# Fitting a helical minibinder to pyridoxal phosphate homeostasis protein

The pyridoxal phosphate homeostasis protein from Desulfurella offers a binder a chemically mixed site. Its loops expose phenylalanine rings, a proline and backbone groups that can form hydrogen bonds, while neighboring helices carry leucines among acidic and basic residues. Covering the nonpolar surface also displaces water from polar groups, which then need new partners.

Target sequence: MENICKNLKKIKSEIESLNPDVKLMAVSKNFNLSVVKKAYECGQRIFGENRMQEAIAKIELAKQDNLDIQWHLIGHLQLNKAKKAAMYFDYIDSMDSLELADKLNNYAFSQNKIINIMLEVNIANDPKKFGFFKNDVLEATRSIVNLKNLKLHGLMCIGPQADEVEIRKAFRDMKSLFEDLKKSFCPDLAELSMGMSDDYKIAIQEGSTIIRIGRGIFGERT

Starting binder, 66 residues: MSELDEYINDQLDEAYAYIKNVSTLLIRDAYDKGIINAEEYLELRAALRIFTKKLAKVVEAEQNKR

Structure prediction before any mutation:
């Protein structure tokens, strides 16, 4: 408990030394609301969750307690759970198919709302991972920006499990893609969500705007 | 909901992603190596798009049974 505030302060100090404009997302998977509340009491407002069923319970309880939390879904979103994700999350950062985009847009239209999204990019072209391949992102984005009930805020990726040179190349490619989209037809694209416990310093150096930290804040999962 | 059901649904998503991703990479590799030309590349990508769009609906239907 006392370590959460120390951990947050340490990480935020490291962010300020590298780039003070970078936002911190606390990855709260496998932790209940009481742990989330401790981080909230230490000033944390942005939280990421991987799985719908776990996240919904925390989001409902946080709402009952009037916690001003911005909830991001960062894990893969099944098509059959798209409506429920849109009901509970402030952001869906794991947009990885046109089918999901269409489904979310249709639901949002039916509810007279706009859903905030980021595209997940499979920057390493790993066939075992989710996300749009780099070469497909431009065309996918062209389709998605025409969906009037979605607001595209940025791109998200998970860095490869590789050496530092490969990780840095992946993040540099993400930044280049981000800039290309801004110059083309997404001038308001603002977020580049990349960098986690083992690679966030590299990600910040390469232009990340959001890093995502779990155990560095909350300690080891039990 | 059972943990077995959740596991099966996760496996369906992973299988779908793998089929789409490997097919995409194979088509691109074939084009890069000159095995297929630009017209054939575009035809295969369009066919893959149709197939994966339909397969996604099958996957969703299976997951909705849980």
């Amino acid at each position: 408990m006392e370590n959460i505030c120390k951990n947050l302060k340490k990480i935020k100090s490291e962010i300020e030394s590298l780039n003070p404009d970078v936002k911190l997302m606390a990855v709260s998977k496998n932790f209940n609301l009481s742990v989330v509340k401790k981080a909230y009491e230490c000033g944390q407002r942005i939280f990421g969750e991987n799985r719908m069923q776990e996240a919904i319970a925390k989001i409902e309880l946080a709402k009952q307690d009037n916690l001003d939390i911005q909830w991001h879904l960062i894990g893969h979103l099944q098509l059959n759970k798209a409506k429920k994700a849109a009901m509970y999350f402030d952001y869906i950062d794991s947009m990885d198919s046109l089918e999901l985009a269409d489904k979310l847009n249709n639901y949002a239209f039916s509810q007279n709302k706009i859903i905030n999204i980021m595209l997940e990019v499979n920057i390493a072209n790993d066939p075992k991972k989710f996300g749009f391949f780099k070469n497909d992102v431009l065309e996918a984005t062209r389709s998605i920006v025409n969906l009037k009930n979605l607001k595209l805020h940025g791109l998200m990726c998970i860095g490869p499990q590789a050496d530092e040179v490969e990780i840095r190349k992946a993040f540099r490619d993400m930044k280049s893609l981000f800039e290309d989209l801004k110059k083309s037809f997404c001038p308001d694209l603002a977020e580049l969500s990349m960098g986690m416990s083992d690679d966030y310093k590299i990600a910040i150096q390469e232009g990340s705007t959001i890093i995502r930290i779990g155990r560095g804040i909350f300690g080891e999962r039990t | 909901m059972s943990e077995l059901d959740e596991y099966i649904n996760d496996q369906l998503d992973e299988a779908y992603a793998y089929i789409k991703n490997v097919s995409t990479l194979l088509i691109r590799d074939a084009y890069d190596k000159g095995i297929i030309n630009a017209e054939e590349y575009l035809e295969l990508r369009a066919a893959l798009r149709i197939f994966t769009k339909k397969l996604a609906k099958v996957v969703e239907a299976e997951q909705n049974k849980r």

All structures and binding effects described here are computed, not measured.

In the starting model, binder helix 1 runs past target R51, H76 and Q78 and along the target loop from P127 to F133. Binder helix 2 reaches target L79, N80, L98, E99, K103 and D136. Each design is made from the best design so far and compared with it. Substitutions are always in the binder, and target residues are labeled as such.

## 1. L25F/R45N

Binder L25, on helix 1, rests against target P127 and F133, while R45, on helix 2, forms a salt bridge with target D136. L25F/R45N enlarges the first and removes the charge of the second.

This design ranks far worse, so the starting sequence stays. The binder can no longer be placed reliably on the target. Crowding by the ring and loss of the charge pair are both plausible causes, but their effects cannot be separated.

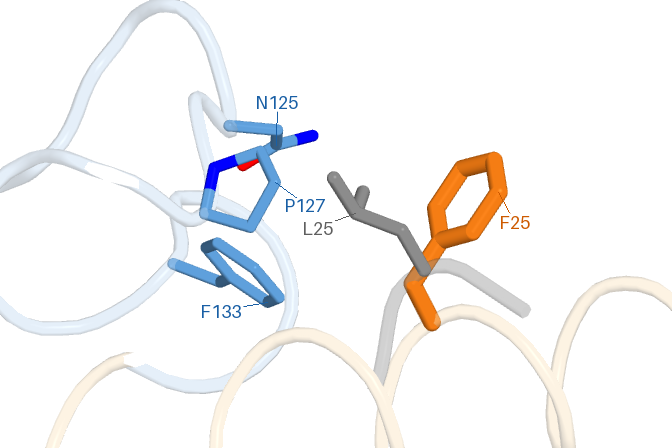
L25F beside target N125, P127 and F133, with the old side chain in gray, the new one in orange and target residues in blue. Only one of the repeated predictions is pictured each time, with dashes for its possible hydrogen bonds; the text goes by what most predictions agree on, which may be fewer bonds.

## 2. Y18W/E60M

Y18 on helix 1 lies against target P127 and K128. E60 on helix 2 touches target L79 and N80 and pairs with target K103. Y18W/E60M introduces a larger ring and an uncharged, flexible chain.

The result is a far poorer predicted binder, and neither substitution is kept. W18 retains the tyrosine's partners, while M60 touches target L79 and K103 without a salt bridge. Elsewhere, Q63 gains contact with target N80, but E6 loses its salt bridge to target R51 and D13 its hydrogen bond to target Q78. The lost polar interactions may explain the drop, though either substitution could be responsible.

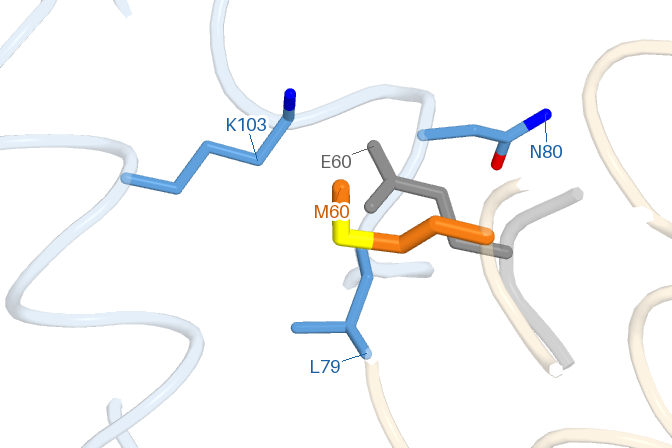
E60M with target L79, N80 and K103.

## 3. E60D

E60D keeps the negative charge that faces target K103 but shortens the chain that lies along target L79 and N80.

By the score this design is inferior, and E60 stays. D60 still makes the salt bridge and touches target L79, but no longer reaches target N80. Charge alone thus seems insufficient: glutamate's extra methylene probably lets it pack and pair comfortably at once.

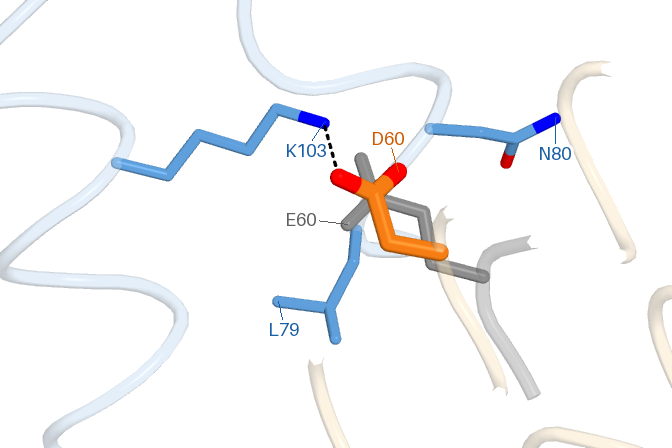
E60D beside target L79, N80 and K103.

## 4. Y18L

Y18L replaces the aromatic ring lying on target P127 and K128 with a smaller, branched hydrocarbon.

The design is expected to be a weaker binder and is set aside. L18 touches the same residues, so the contacts alone do not explain the loss. A flat ring may cover proline and the lysine's hydrocarbon chain better than leucine can.

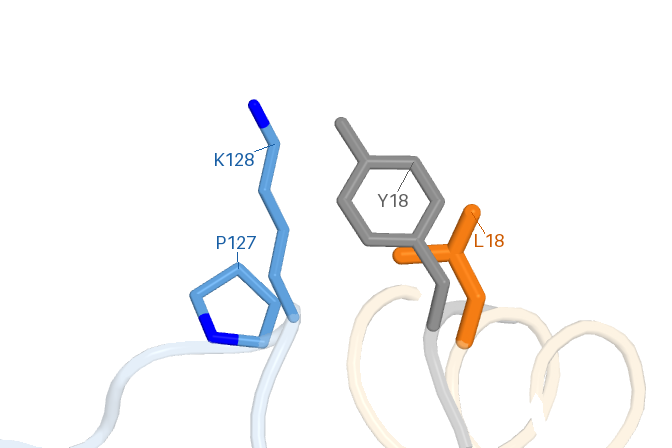
Y18L with target P127 and K128.

## 5. R49K

On helix 2, R49 leans on target L98 and forms a salt bridge with target E99. R49K preserves the positive charge on a shorter side chain.

It ranks worse, and arginine is retained. K49 makes no lasting contact with the target, and D10 loses its hydrogen bond to target Q78. Arginine's reach and broad guanidinium group are probably what allow it to engage both partners.

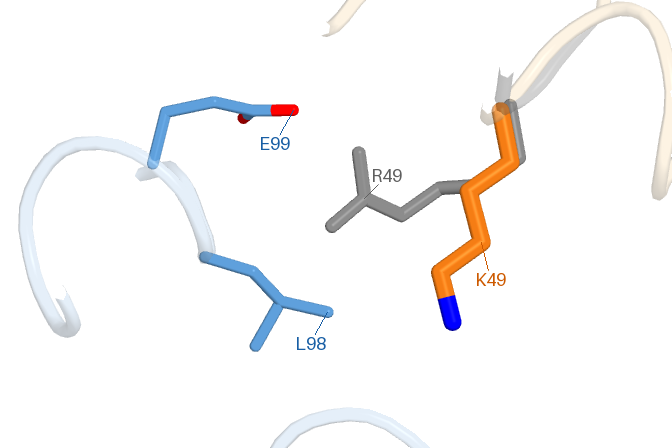
R49K near target L98 and E99.

## 6. N21M

N21, on helix 1, hydrogen-bonds to the backbone of target P127 and K129 and sits against target P127 and F133. N21M trades its amide for a longer, nonpolar chain.

This is a much poorer predicted binder, so N21 stays. The model finds no dependable arrangement of the complex. Methionine cannot reproduce the amide's hydrogen bonds, and would likely cover the loop's backbone groups while leaving them unsatisfied.

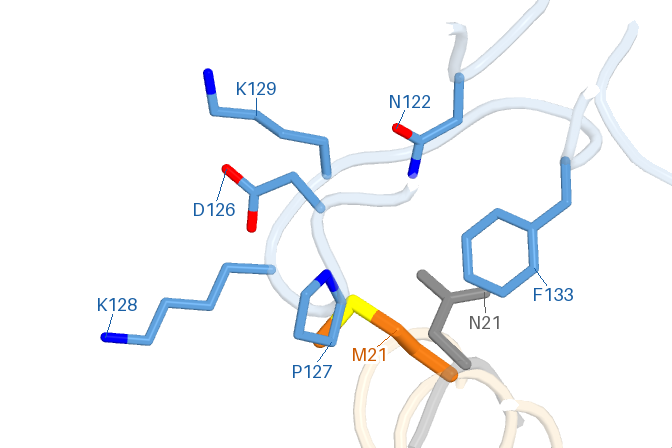
N21M, laid onto the earlier design's pose, with target N122, D126, P127, K128, K129 and F133.

## 7. E14Y/A17V

Nearly a turn apart on helix 1, E14 only grazes target F130, while A17 rests its methyl group on that ring. E14Y/A17V places an aromatic and a branched side chain there.

The design ranks better and becomes the best design so far, with both substitutions carried forward. Y14 and V17 each pack against target F130, although hydrogen bonds from D10 to target Q78 and from D13 to target H76 are lost. Fuller burial of the phenylalanine probably outweighs those losses. Neither substitution can be credited individually.

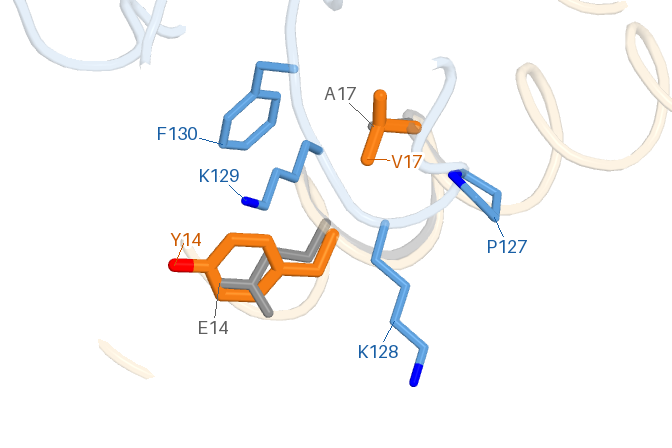
E14Y/A17V with target P127, K128, K129 and F130.

## 8. Y14R/K20Y

Y14 now lies against target F130, and K20, further along helix 1, just brushes target D96 and S97. Y14R/K20Y exchanges the locations of an aromatic ring and a positive charge.

The score marks this design as far inferior, and it is dropped. R14 still touches target F130, while Y20 hardly reaches target D136. New interactions link E6 to target K81, D13 to target H76 and Y16 to target E99. However, E6 and D10 lose their salt bridges to target R51, and D13 its hydrogen bond to target Q78. R14 may disturb these acidic neighbors, but Y20 could also contribute.

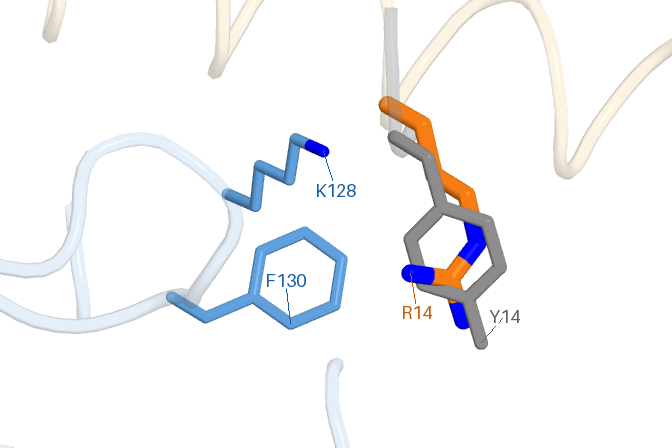
Y14R beside target K128 and F130.

## 9. N21R

N21R replaces the amide bonded to the backbone of target P127 and K129 with a long, charged hydrogen-bond donor.

A far weaker binder is expected, and the substitution is rejected. No reliable bound structure emerges. Since methionine fares similarly, this position seems to need compact size as well as hydrogen bonding, a combination that asparagine supplies.

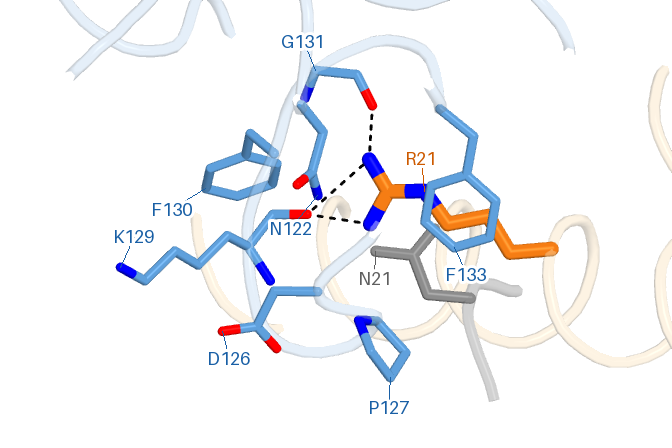
N21R among target N122, D126, P127, K129, F130, G131 and F133.

## 10. E60A

E60A cuts back to a methyl group the glutamate that contacts target L79 and N80 and pairs with target K103.

The design ranks far worse and is not kept. A60 makes only glancing contact with target N80, and a new salt bridge from R28 to target D136 does not compensate. The series at position 60 suggests that both length and charge matter: shortening costs something, and removing the acid along with most of the chain costs more.

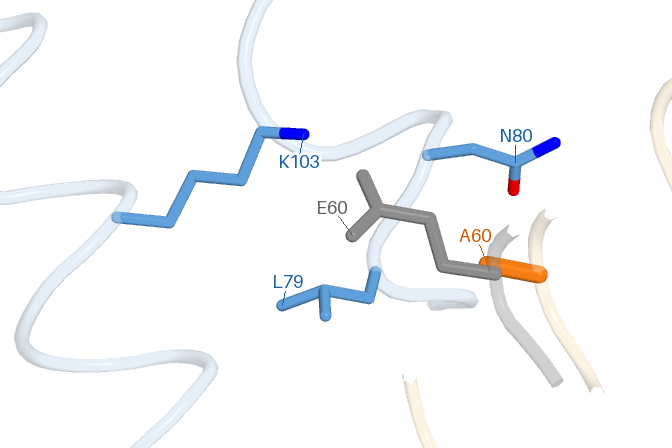
E60A with target L79, N80 and K103.

## 11. T24V

T24 on helix 1 sits against target F133. T24V swaps its hydroxyl for a methyl group while preserving the branched shape.

Predicted binding is essentially unchanged, and T24 stays. V24 touches the same ring, which suggests that shape matters more than polarity at this position.

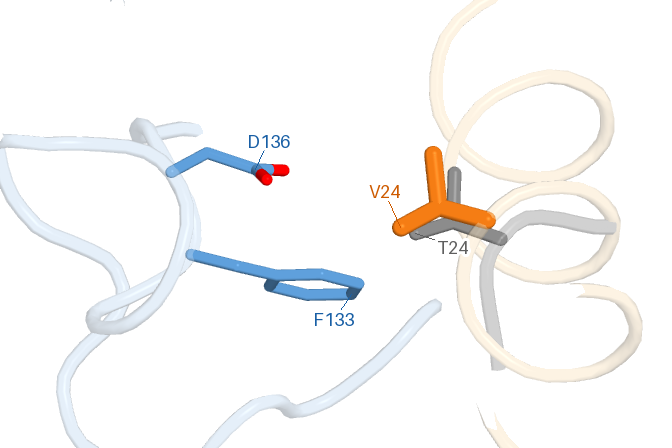
T24V near target F133 and D136.

## 12. V17K

V17 provides a compact nonpolar contact with target F130. V17K substitutes a long chain ending in a positive charge.

This makes a much poorer predicted binder, so valine remains. K17 actually has more partners, touching target K128, K129 and F130 and hydrogen-bonding to the backbone of target K128. The likely cost is partly burying a positive charge beside the target's lysines, a penalty that added contacts need not repay.

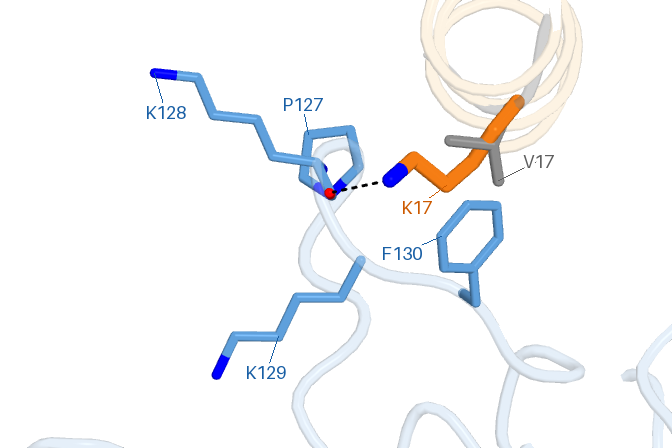
V17K with target P127, K128, K129 and F130.

## 13. R28Y

R28, on helix 1, makes only marginal contact with target N135. R28Y replaces its flexible, charged chain with a ring bearing a hydroxyl.

The design is superior by the score and becomes the best design so far, adding R28Y to E14Y/A17V. Y28 packs against target F133 and N135 and hydrogen-bonds to target D136. Tyrosine appears to suit this boundary between nonpolar and polar surface because it can engage both.

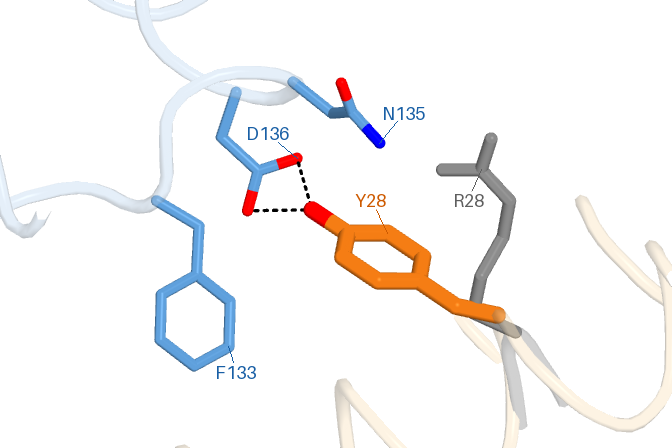
R28Y beside target F133, N135 and D136.

## 14. M1I

M1, in the loop at the binder's amino terminus, only skims target Q53. M1I makes this hydrophobic side chain branched.

The design ranks about the same, and methionine is retained. I1 has equally little contact with target Q53, so this peripheral position probably contributes little with either residue.

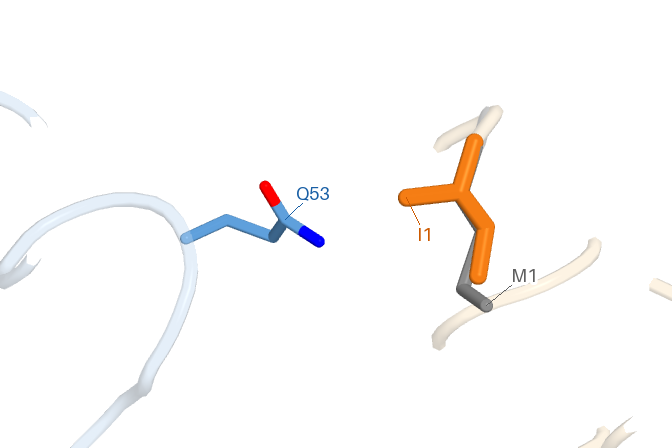
M1I near target Q53.

## 15. Q63N

Near the end of helix 2, Q63 rests against target Q78. Q63N shortens it by a methylene while keeping the amide.

The score is roughly level, and the substitution is not adopted. N63 only brushes target Q78 and N80. Elsewhere, E6 gains a salt bridge to target K81, and hydrogen bonds form from D10 to target Q78 and from D13 to target H76. Meanwhile, D13 loses its packing against target H76 and F130 and its hydrogen bond to target Q78. These gains and losses may roughly cancel.

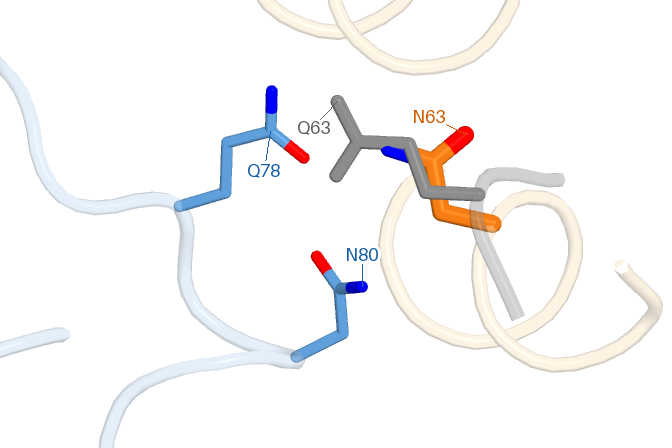
Q63N with target Q78 and N80.

## The resulting design

The best design overall is design 13, which carries E14Y/A17V/R28Y. It ranks far better than the start, and its interface is predicted with confidence.

Final sequence: MSELDEYINDQLDYAYVYIKNVSTLLIYDAYDKGIINAEEYLELRAALRIFTKKLAKVVEAEQNKR

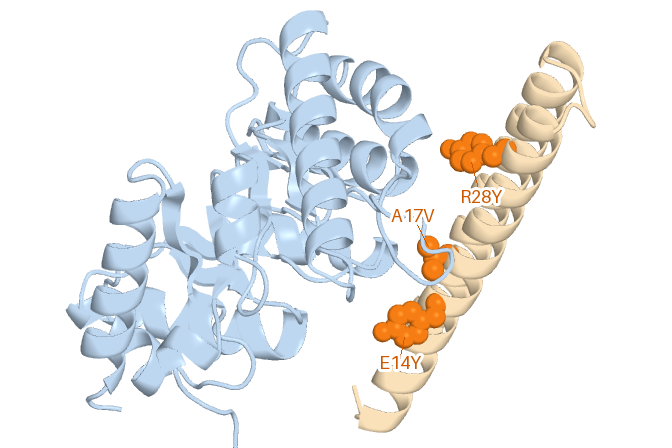
The whole final complex, with the target in pale blue, the binder in pale orange and the side chains of E14Y/A17V/R28Y as orange spheres.

## What this target wants from a binder

The predictions favor a helix 1 that covers the target loop from P127 to F133 with aromatic and compact nonpolar side chains. Binder Y14 and V17 together cover target F130, Y18 is preferred to leucine against target P127 and K128, and L25 lies on target N125, P127 and F133. Y28 extends this surface with a hydrogen bond to target D136. At its center, the small amide of N21 is favored for bonding to the loop's backbone.

Around this patch, the predictions favor complementary charges with enough reach, especially arginine at binder position 49 for target E99 and glutamate at position 60 for target K103. The final model also pairs D10 with target R51, R45 with target D136 and D13 with target Q78, although no design tests these individually.

The modelled results argue against long side chains at position 21, lysine at 17, and shorter replacements at 49 or 60. L25F/R45N, Y18W/E60M and Y14R/K20Y are disfavored as pairs, while T24V, M1I and Q63N make little difference. The predicted gains come from filling out weak contacts beside the target's phenylalanines while preserving the backbone hydrogen bonds and the salt bridges of helix 2.